# Swapping residues in a nanobody against a winged helix-turn-helix regulator

The target is a winged helix-turn-helix transcriptional regulator from Alphaproteobacteria.

Target sequence: MLDPTLAALSDPNRRAILARLAEGEATVAEIAAPLPISQPAVSHHLKVLEEAGLILRRVDGQRRPCRIAPDALAPLEAWITRLRSAMEHNYQHLDAILAEAPEGD

Starting nanobody, numbered sequentially along the chain: EVQLVESGGGLVQPGGSLRLSCAASGFTLGRSFMSWVRQAPGKGLEWVSYIYDPFGAINYADSVKGRFTISRDNSKNTLYLQMNSLRAEDTASYYCARVRLRRSRFDVWGQGTLVTVSS

Predicted complex (target, then binder):
């Protein structure tokens, strides 16, 4: 799910929506209220976020509040961890080479 | 006490530039969701731009994209709006405001600074 996660996070309005949801669950109306984004546009963004696995919706009577999914960032975290580990390994390898470098010709 | 004070407005010819400032006191601007909003004479409020750095969220109204740039200087606790290629339709009072995300509302406004774009 890495590509959908990156695509969903690339839009500044979707990141602003996630900023609101980080403060707690919210309906479309509650998300749109502090943001300069129409309710139809918020609904579209929420579909993109939901399809990327970043949010969950639930039914509460007529309300459909959204929240950040518990493991929303897992694909991104795994990718970052793997990249960082590879970088650390290469750095340690370079250090070993430099420490053994000949002092003369 | 929480305050926002705008400055930098004035009279400018079409095609000109202005840089608006919004000095914040009583809170840390760089960790806040901040917005620029404008009101043309006799018109309602129009959103211009927002910035919220913890989420890398910056955006602009379509009418100003490519011409206006929002930014801030954390050492001066000040928000900026660089306005280039100004048009008559940009004539308005410009306000900076803080969004209280937890409360889903704007909670602090400045007094506004007037920008007039005229030949």
């Amino acid at each position: 799910m890495l590509d959908p996660t990156l695509a969903a996070l690339s839009d500044p309005n979707r990141r602003a929506i996630l900023a609101r949801l980080a403060e707690g669950e919210a309906t479309v109306a509650e998300i749109a209220a502090p943001l300069p984004i129409s309710q139809p546009a918020v609904s579209h963004h929420l579909k993109v976020l939901e399809e990327a696995g970043l949010i969950l919706r639930r039914v509460d009577g007529q309300r459909r509040p959204c929240r950040i999914a518990p493991d929303a960032l897992a694909p991104l975290e795994a990718w970052i961890t793997r990249l960082r580990s590879a970088m650390e390994h290469n750095y340690q390898h370079l250090d070993a080479i430099l420490a053994e470098a000949p002092e003369g010709d | 006490e929480v305050q926002l004070v705008e400055s930098g407005g004035g009279l400018v010819q079409p095609g000109g530039s202005l840089r608006l400032s919004c000095a914040a006191s009583g809170f840390t601007l760089g960790r806040s969701f901040m917005s620029w909003v404008r009101q043309a004479p006799g018109k309602g409020l129009e959103w211009v731009s927002y910035i919220y750095d913890p989420f890398g969220a910056i955006n602009y109204a379509d009418s100003v994209k490519g011409r206006f740039t929002i930014s801030r200087d954390n050492s001066k606790n000040t928000l900026y709006l660089q306005m280039n290629s100004l048009r008559a339709e940009d004539t308005a009072s410009y306000y900076c405001a803080r969004v209280r995300l937890r409360r889903s509302r704007f909670d602090v406004w400045g007094q506004g600074t007037l920008v007039t774009v005229s030949s």

Nothing here is measured: all structures and outcomes are computed predictions.

## Round 1: Tyr52Glu, Phe55Tyr, Asn59Tyr, Leu101Asp

Carrying Tyr52Glu, Phe55Tyr, Asn59Tyr and Leu101Asp, the binder is predicted to attach far less firmly than the starting design. Originally, binder Tyr52 and Phe55 in CDR2 and Leu101 in CDR3 surround target Ala19, while binder Asn59 meets target Pro12 and Asn13. The variant has no reliable placement. Putting carboxylates around a nonpolar methyl group is plausibly costly, but no single swap can be blamed.

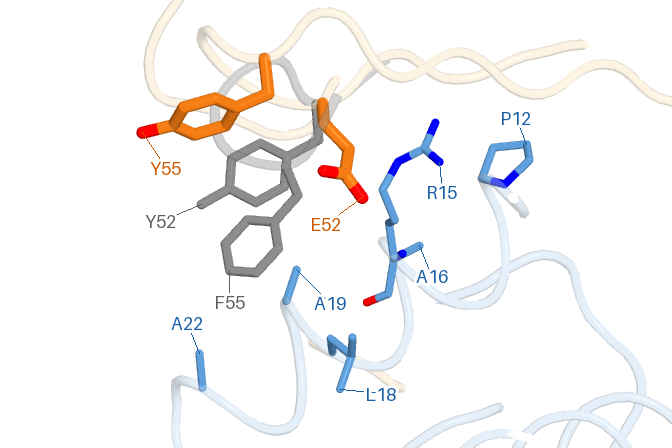
Phe55Tyr and Tyr52Glu are overlaid on the earlier pose, with old side chains gray, new ones orange and target residues, including Leu18 and Ala19, blue. In every panel, a dashed line is a polar contact in that particular model; a bond that most other predictions lack is treated as absent in the text.

## Round 2: Asn59Thr

The predicted outcome of Asn59Thr is a much less stable complex than the starting one. In CDR2, Asn59 rests against target Pro12 and hydrogen-bonds to target Asn13. With threonine, the binder's position becomes uncertain. Threonine can also hydrogen-bond, but its shorter, branched side chain may fit this spot poorly.

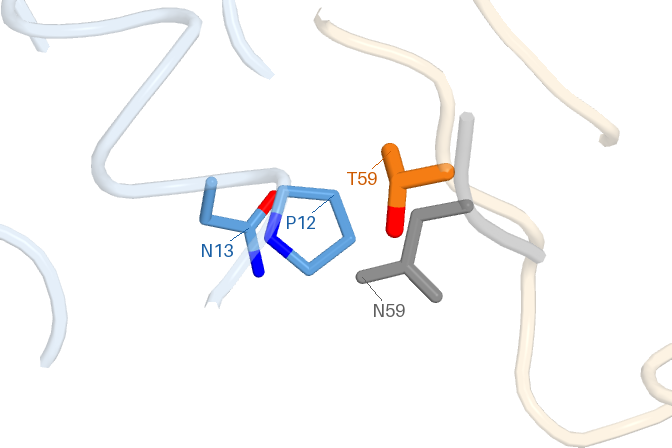
Asn59Thr is shown beside target Pro12 and Asn13.

## Round 3: Tyr50Leu

If Tyr50Leu is built into the starting design, the target is expected to find it a far looser partner. Tyr50 in CDR2 hydrogen-bonds to the backbone of target Pro12 and Asn13 and to the Asn13 side chain, and lies against target Ala16 and Pro36. No convincing complex emerges with leucine, probably because it offers neither the hydroxyl nor the ring's reach.

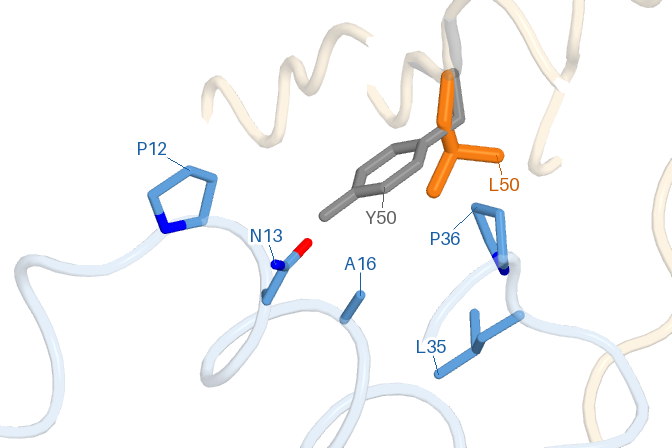
Tyr50Leu is overlaid on the earlier pose near target Pro12, Asn13, Ala16 and Pro36.

## Round 4: Tyr50Gly, Tyr52Asp, Gly56Val, Arg105Phe

With Tyr50Gly, Tyr52Asp, Gly56Val and Arg105Phe, the modelled interaction loses a great deal of strength against the starting design. Beforehand, the backbone of binder Gly56 bonds to target Arg15, and binder Arg105 grazes target Pro34. The new contacts cannot be assigned. Stripping away both tyrosines, and with them the hydrogen bonds around target Asn13, is a likely cause, though the effects are entangled.

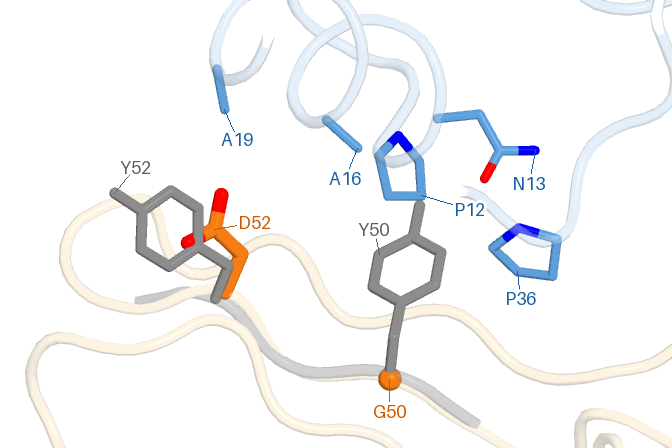
Tyr50Gly and Tyr52Asp are overlaid on the earlier pose near target Asn13, Ala16 and Ala19.

## Round 5: Phe33Tyr

Carrying Phe33Tyr, the binder is predicted to hold the target far less firmly. Phe33 in CDR1 sits against target Ala16 and Leu35, while the tyrosine variant finds no dependable fit. The only addition is a hydroxyl, so this nonpolar patch may lack room or a bonding partner for it.

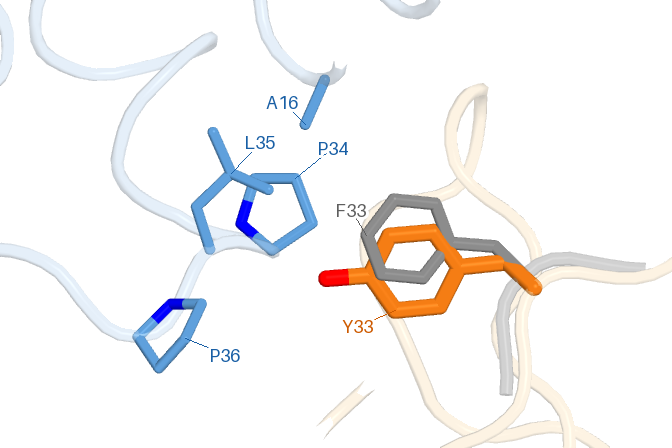
Phe33Tyr is shown with target Ala16, Pro34, Leu35 and Pro36.

## Round 6: Tyr50Lys

Tyr50Lys severely destabilizes the computed complex, so the starting design remains the best so far. The bonds from binder Tyr50 to target Pro12 and Asn13 give way to an unresolved interface. Lysine can donate hydrogen bonds, but a flexible, charged chain is presumably a poor substitute for a rigid ring beside target Ala16 and Pro36.

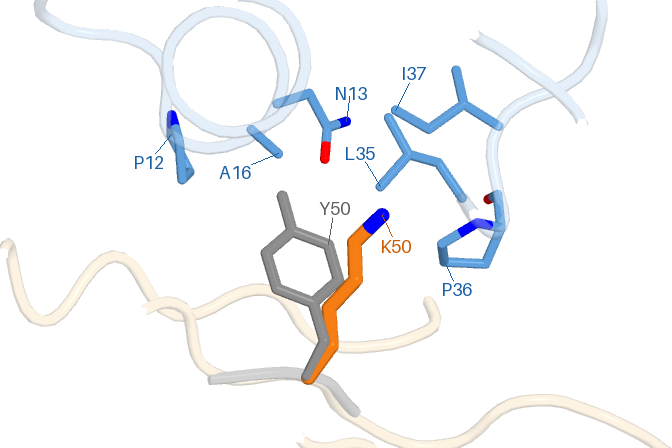
Tyr50Lys is overlaid on the earlier pose near target Pro12, Asn13, Ala16 and Pro36.

## Round 7: Arg105Asn

If Arg105Asn is introduced, the target is predicted to find the binder a tighter partner. Arg105 in CDR3 only brushes target Pro34, and asparagine makes no lasting contact. However, neighbouring binder Phe106 now settles against Pro34. The gain therefore looks indirect, perhaps because the loop sits better without the long, charged arginine. Asn105 is carried forward.

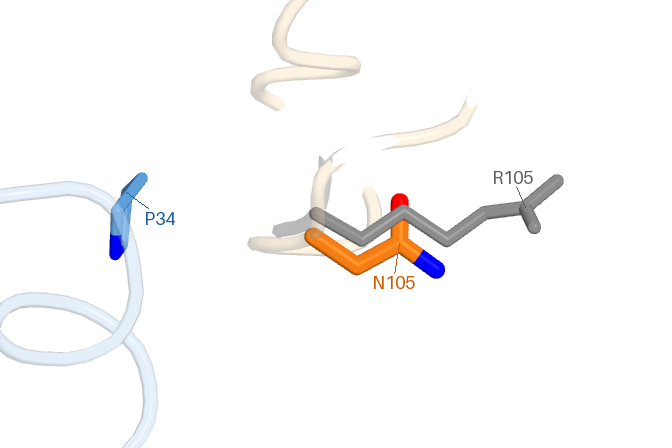
Arg105Asn is shown near target Pro34.

## Round 8: Asn59Ser

The Asn59Ser variant loses predicted strength against the best design so far. Serine keeps a hydrogen bond to target Asn13 but gives up the packing against target Pro12, and binder Phe106 loses its contact with target Pro34. Together with the threonine result, this suggests that asparagine's shape matters as well as its polarity. Asn59 stays.

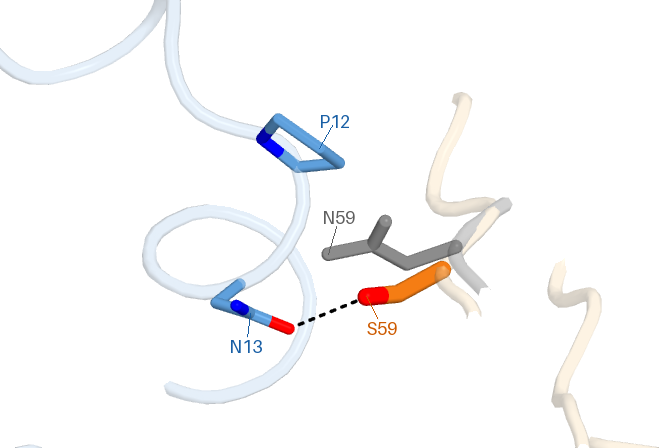
Asn59Ser is shown beside target Pro12 and Asn13.

## Round 9: Phe33Ile, Tyr52Thr, Gly56Ser, Leu101Ile

Carrying Phe33Ile, Tyr52Thr, Gly56Ser and Leu101Ile, the binder is expected to attach much less firmly. In the best design so far, binder Leu101 touches target Ala19 and Arg20 and bonds to Arg20 through its own backbone. The variant cannot be placed with confidence. Smaller, branched residues at 33 and 52 may leave gaps over target Ala16 and Ala19, although no swap is isolated.

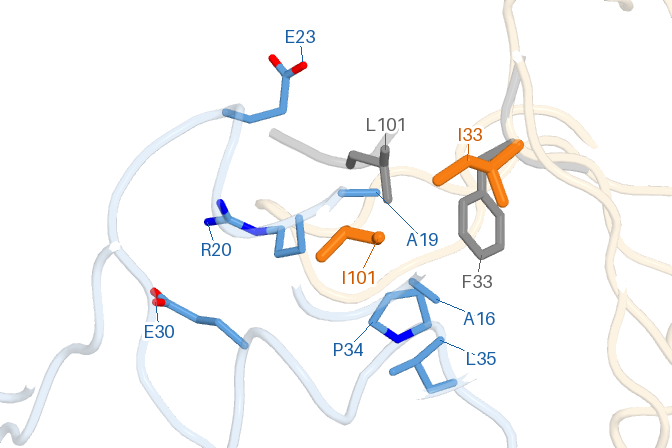
Leu101Ile and Phe33Ile are overlaid on the earlier pose near target Ala16, Ala19, Arg20 and Leu35.

## Round 10: Phe33Lys

The computed outcome of Phe33Lys is a greatly destabilized complex. The binder loses the ring that covers target Ala16 and Leu35, and no trustworthy arrangement replaces it. As with tyrosine, the likely problem is a polar group entering a hydrophobic patch, this time with a full charge.

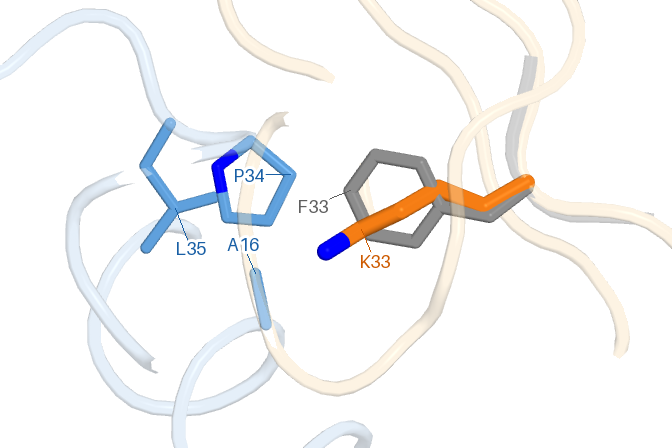
Phe33Lys is overlaid on the earlier pose near target Ala16, Pro34 and Leu35.

## Round 11: Tyr52His

With Tyr52His engineered in, the binder is predicted to be a far looser partner. Binder Tyr52 lies over target Ala19, and the histidine variant has no well-defined docking position. A smaller, more polar ring may cover that alanine poorly, though this modest contact hardly explains so large a loss.

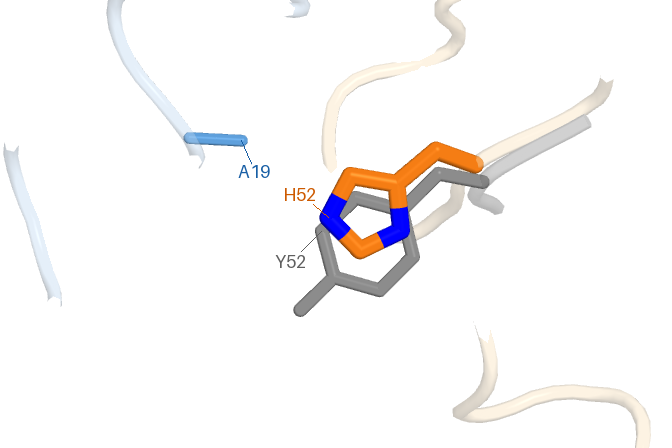
Tyr52His is shown beside target Ala19.

## Round 12: Phe33Asp, Tyr50His, Asn59Asp, Val99Leu

With Phe33Asp, Tyr50His, Asn59Asp and Val99Leu, the modelled interaction falls far below the best design so far, still the Arg105Asn variant. Binder Val99 in CDR3 normally touches target Pro34, but the new interface is too uncertain to read. Positions 33, 50 and 59 are each sensitive to single swaps, so this says little about leucine at 99.

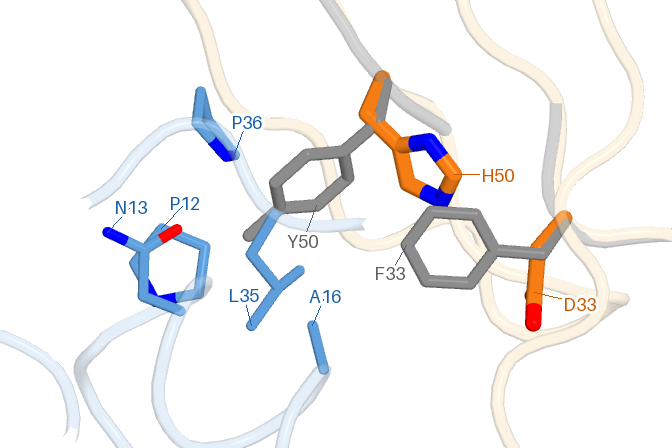
Tyr50His and Phe33Asp are overlaid on the earlier pose near target Asn13, Ala16 and Leu35.

## Round 13: Ser32Tyr, Phe55Trp, Gly56Leu, Arg100Asp

Carrying Ser32Tyr, Phe55Trp, Gly56Leu and Arg100Asp, the binder is predicted to attach less firmly. Binder Trp55 keeps phenylalanine's contacts with target Leu18 and Ala19 and extends to Ala22. The backbone at 55 and 56 still bonds to target Arg15, and binder positions 32 and 100 make no consistent contact before or after. These contacts do not explain the loss, and the set is dropped.

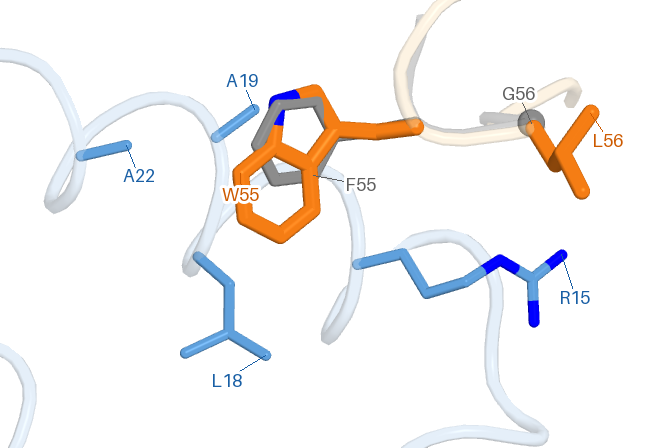
Phe55Trp and Gly56Leu are shown with target Arg15, Leu18, Ala19 and Ala22.

## Round 14: Gly56Tyr

Gly56Tyr stabilizes the predicted complex. This CDR2 position bonds to target Arg15 through its backbone with either residue, and the new ring makes no persistent contact of its own. Over in CDR3, binder Ser104 gains packing against target Pro34, so a small shift in how the binder sits may be responsible. Tyr56 joins Asn105 in the best design so far.

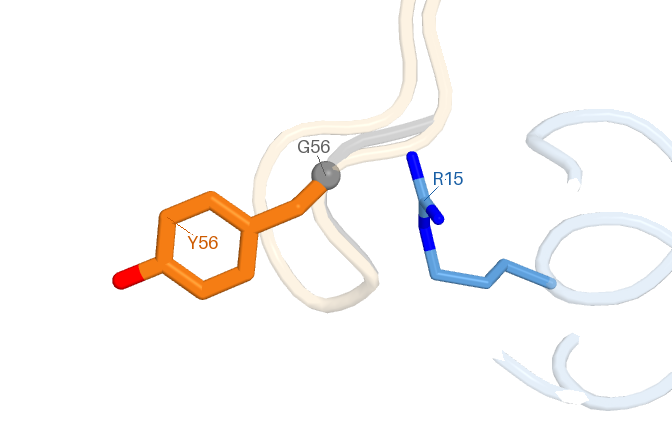
Gly56Tyr is shown beside target Arg15.

## Round 15: Asp53Glu, Phe55Trp, Ser104Asn, Phe106Glu

If Asp53Glu, Phe55Trp, Ser104Asn and Phe106Glu go in together, the target is expected to find the binder a tighter partner. Binder position 53 has no steady contact either way, while the larger Trp55 again reaches target Ala22. Binder Asn104 stays against target Pro34 but loses serine's hydrogen bonds to target Arg20 and the Glu30 backbone. Binder Glu106 gives up phenylalanine's contact with Pro34.

Elsewhere, binder Leu101 picks up target Pro34, and binder Arg102 lies against target Arg20 despite their like charges. Binder Phe33 and Ala57 ease away from target Ala16. The new packing may outweigh these losses, but no swap earns the credit alone, and Trp55 also appears in the weaker round 13 variant. All four are carried forward.

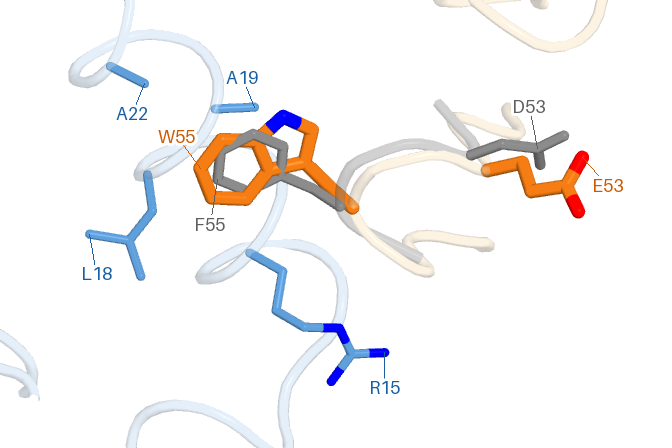
Phe55Trp and Asp53Glu are shown with target Arg15, Leu18, Ala19 and Ala22.

## Round 16: Tyr50Lys

In this new background, the Tyr50Lys variant loses much of its predicted strength against the best design so far. Binder Tyr50 still bonds to target Pro12 and Asn13 beforehand, and lysine again leaves the binder without a clear position. The gains elsewhere apparently cannot replace this tyrosine, so it stays.

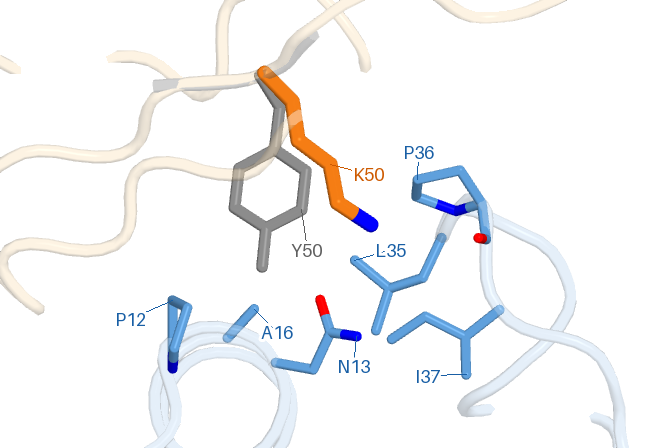
Tyr50Lys is overlaid on the earlier pose near target Pro12, Asn13, Ala16 and Pro36.

## Round 17: Tyr56Ser, Ala57Phe, Leu101Ile, Arg102His

Carrying Tyr56Ser, Ala57Phe, Leu101Ile and Arg102His, the binder is predicted to attach far less firmly. Before the swaps, binder Leu101 bridges target Ala19, Arg20, Pro34 and Leu35, binder Arg102 bonds to the backbone of target Glu23, and binder Ala57 skims the target helix. No reliable contacts can be read afterwards. Crowding at 57 or disturbed CDR3 packing could contribute, but the causes cannot be separated. None is kept.

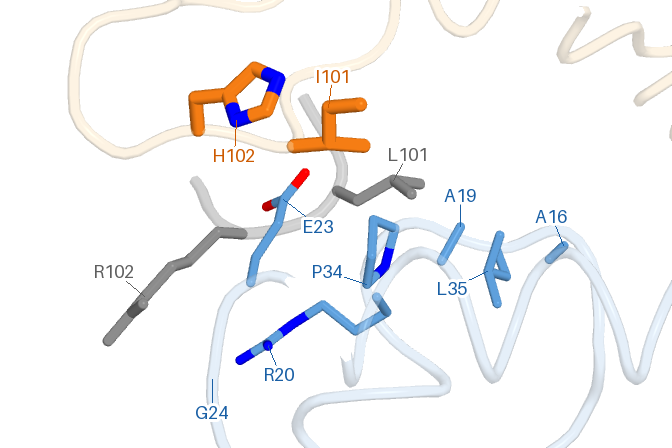
Leu101Ile and Arg102His are overlaid on the earlier pose near target Ala19, Arg20, Glu23 and Pro34.

## Round 18: Glu106Gly

Glu106Gly leaves the predicted stability of the complex about unchanged. Neither residue at this CDR3 position engages the target consistently, which suggests that the glutamate side chain contributes little. The best design so far keeps Glu106.

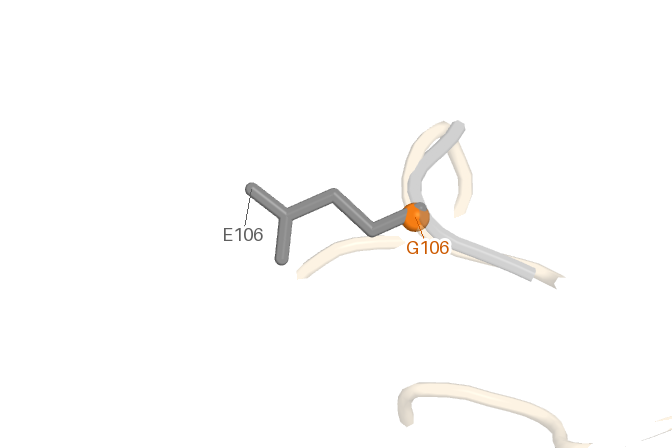
Glu106Gly is shown with no target residue near enough to draw.

## The resulting design

The best design overall comes from round 15 and carries Asp53Glu, Phe55Trp, Gly56Tyr, Ser104Asn, Arg105Asn and Phe106Glu. It is predicted to bind far better than the starting nanobody, with moderate confidence in the interface.

Final sequence: EVQLVESGGGLVQPGGSLRLSCAASGFTLGRSFMSWVRQAPGKGLEWVSYIYEPWYAINYADSVKGRFTISRDNSKNTLYLQMNSLRAEDTASYYCARVRLRRNNEDVWGQGTLVTVSS

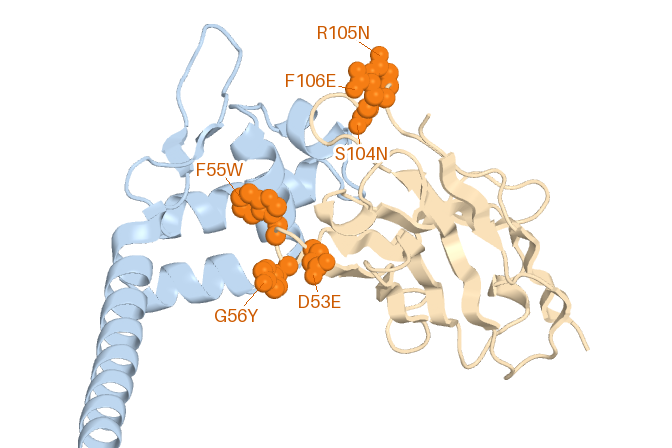
The final complex has the target in pale blue, the binder in pale orange and side chains that differ from the start as orange spheres.

## What this target wants from a binder

The predictions favor hydrophobic cover over the target helix around Ala16 and Ala19 and the loop from Pro34 to Pro36, with hydrogen bonds to target Asn13, Arg15 and Arg20.

Single swaps give the clearest guidance for the binder. They favor a nonpolar phenylalanine at 33, tyrosine's ring and hydroxyl at 50, tyrosine over histidine at 52, and asparagine's amide at 59. Contacts also support Trp47, Val99, Leu101 and Arg102 and a large aromatic at 55, though none is tested alone. Tyr56 and Asn105 each improve predicted binding, apparently indirectly, while position 106 accepts glutamate or glycine.

The predictions argue against a hydroxyl or charge at 33, an aliphatic or charged residue at 50, and a shorter side chain at 59. Acidic residues facing target Ala19 also look risky, although they appear only alongside other swaps.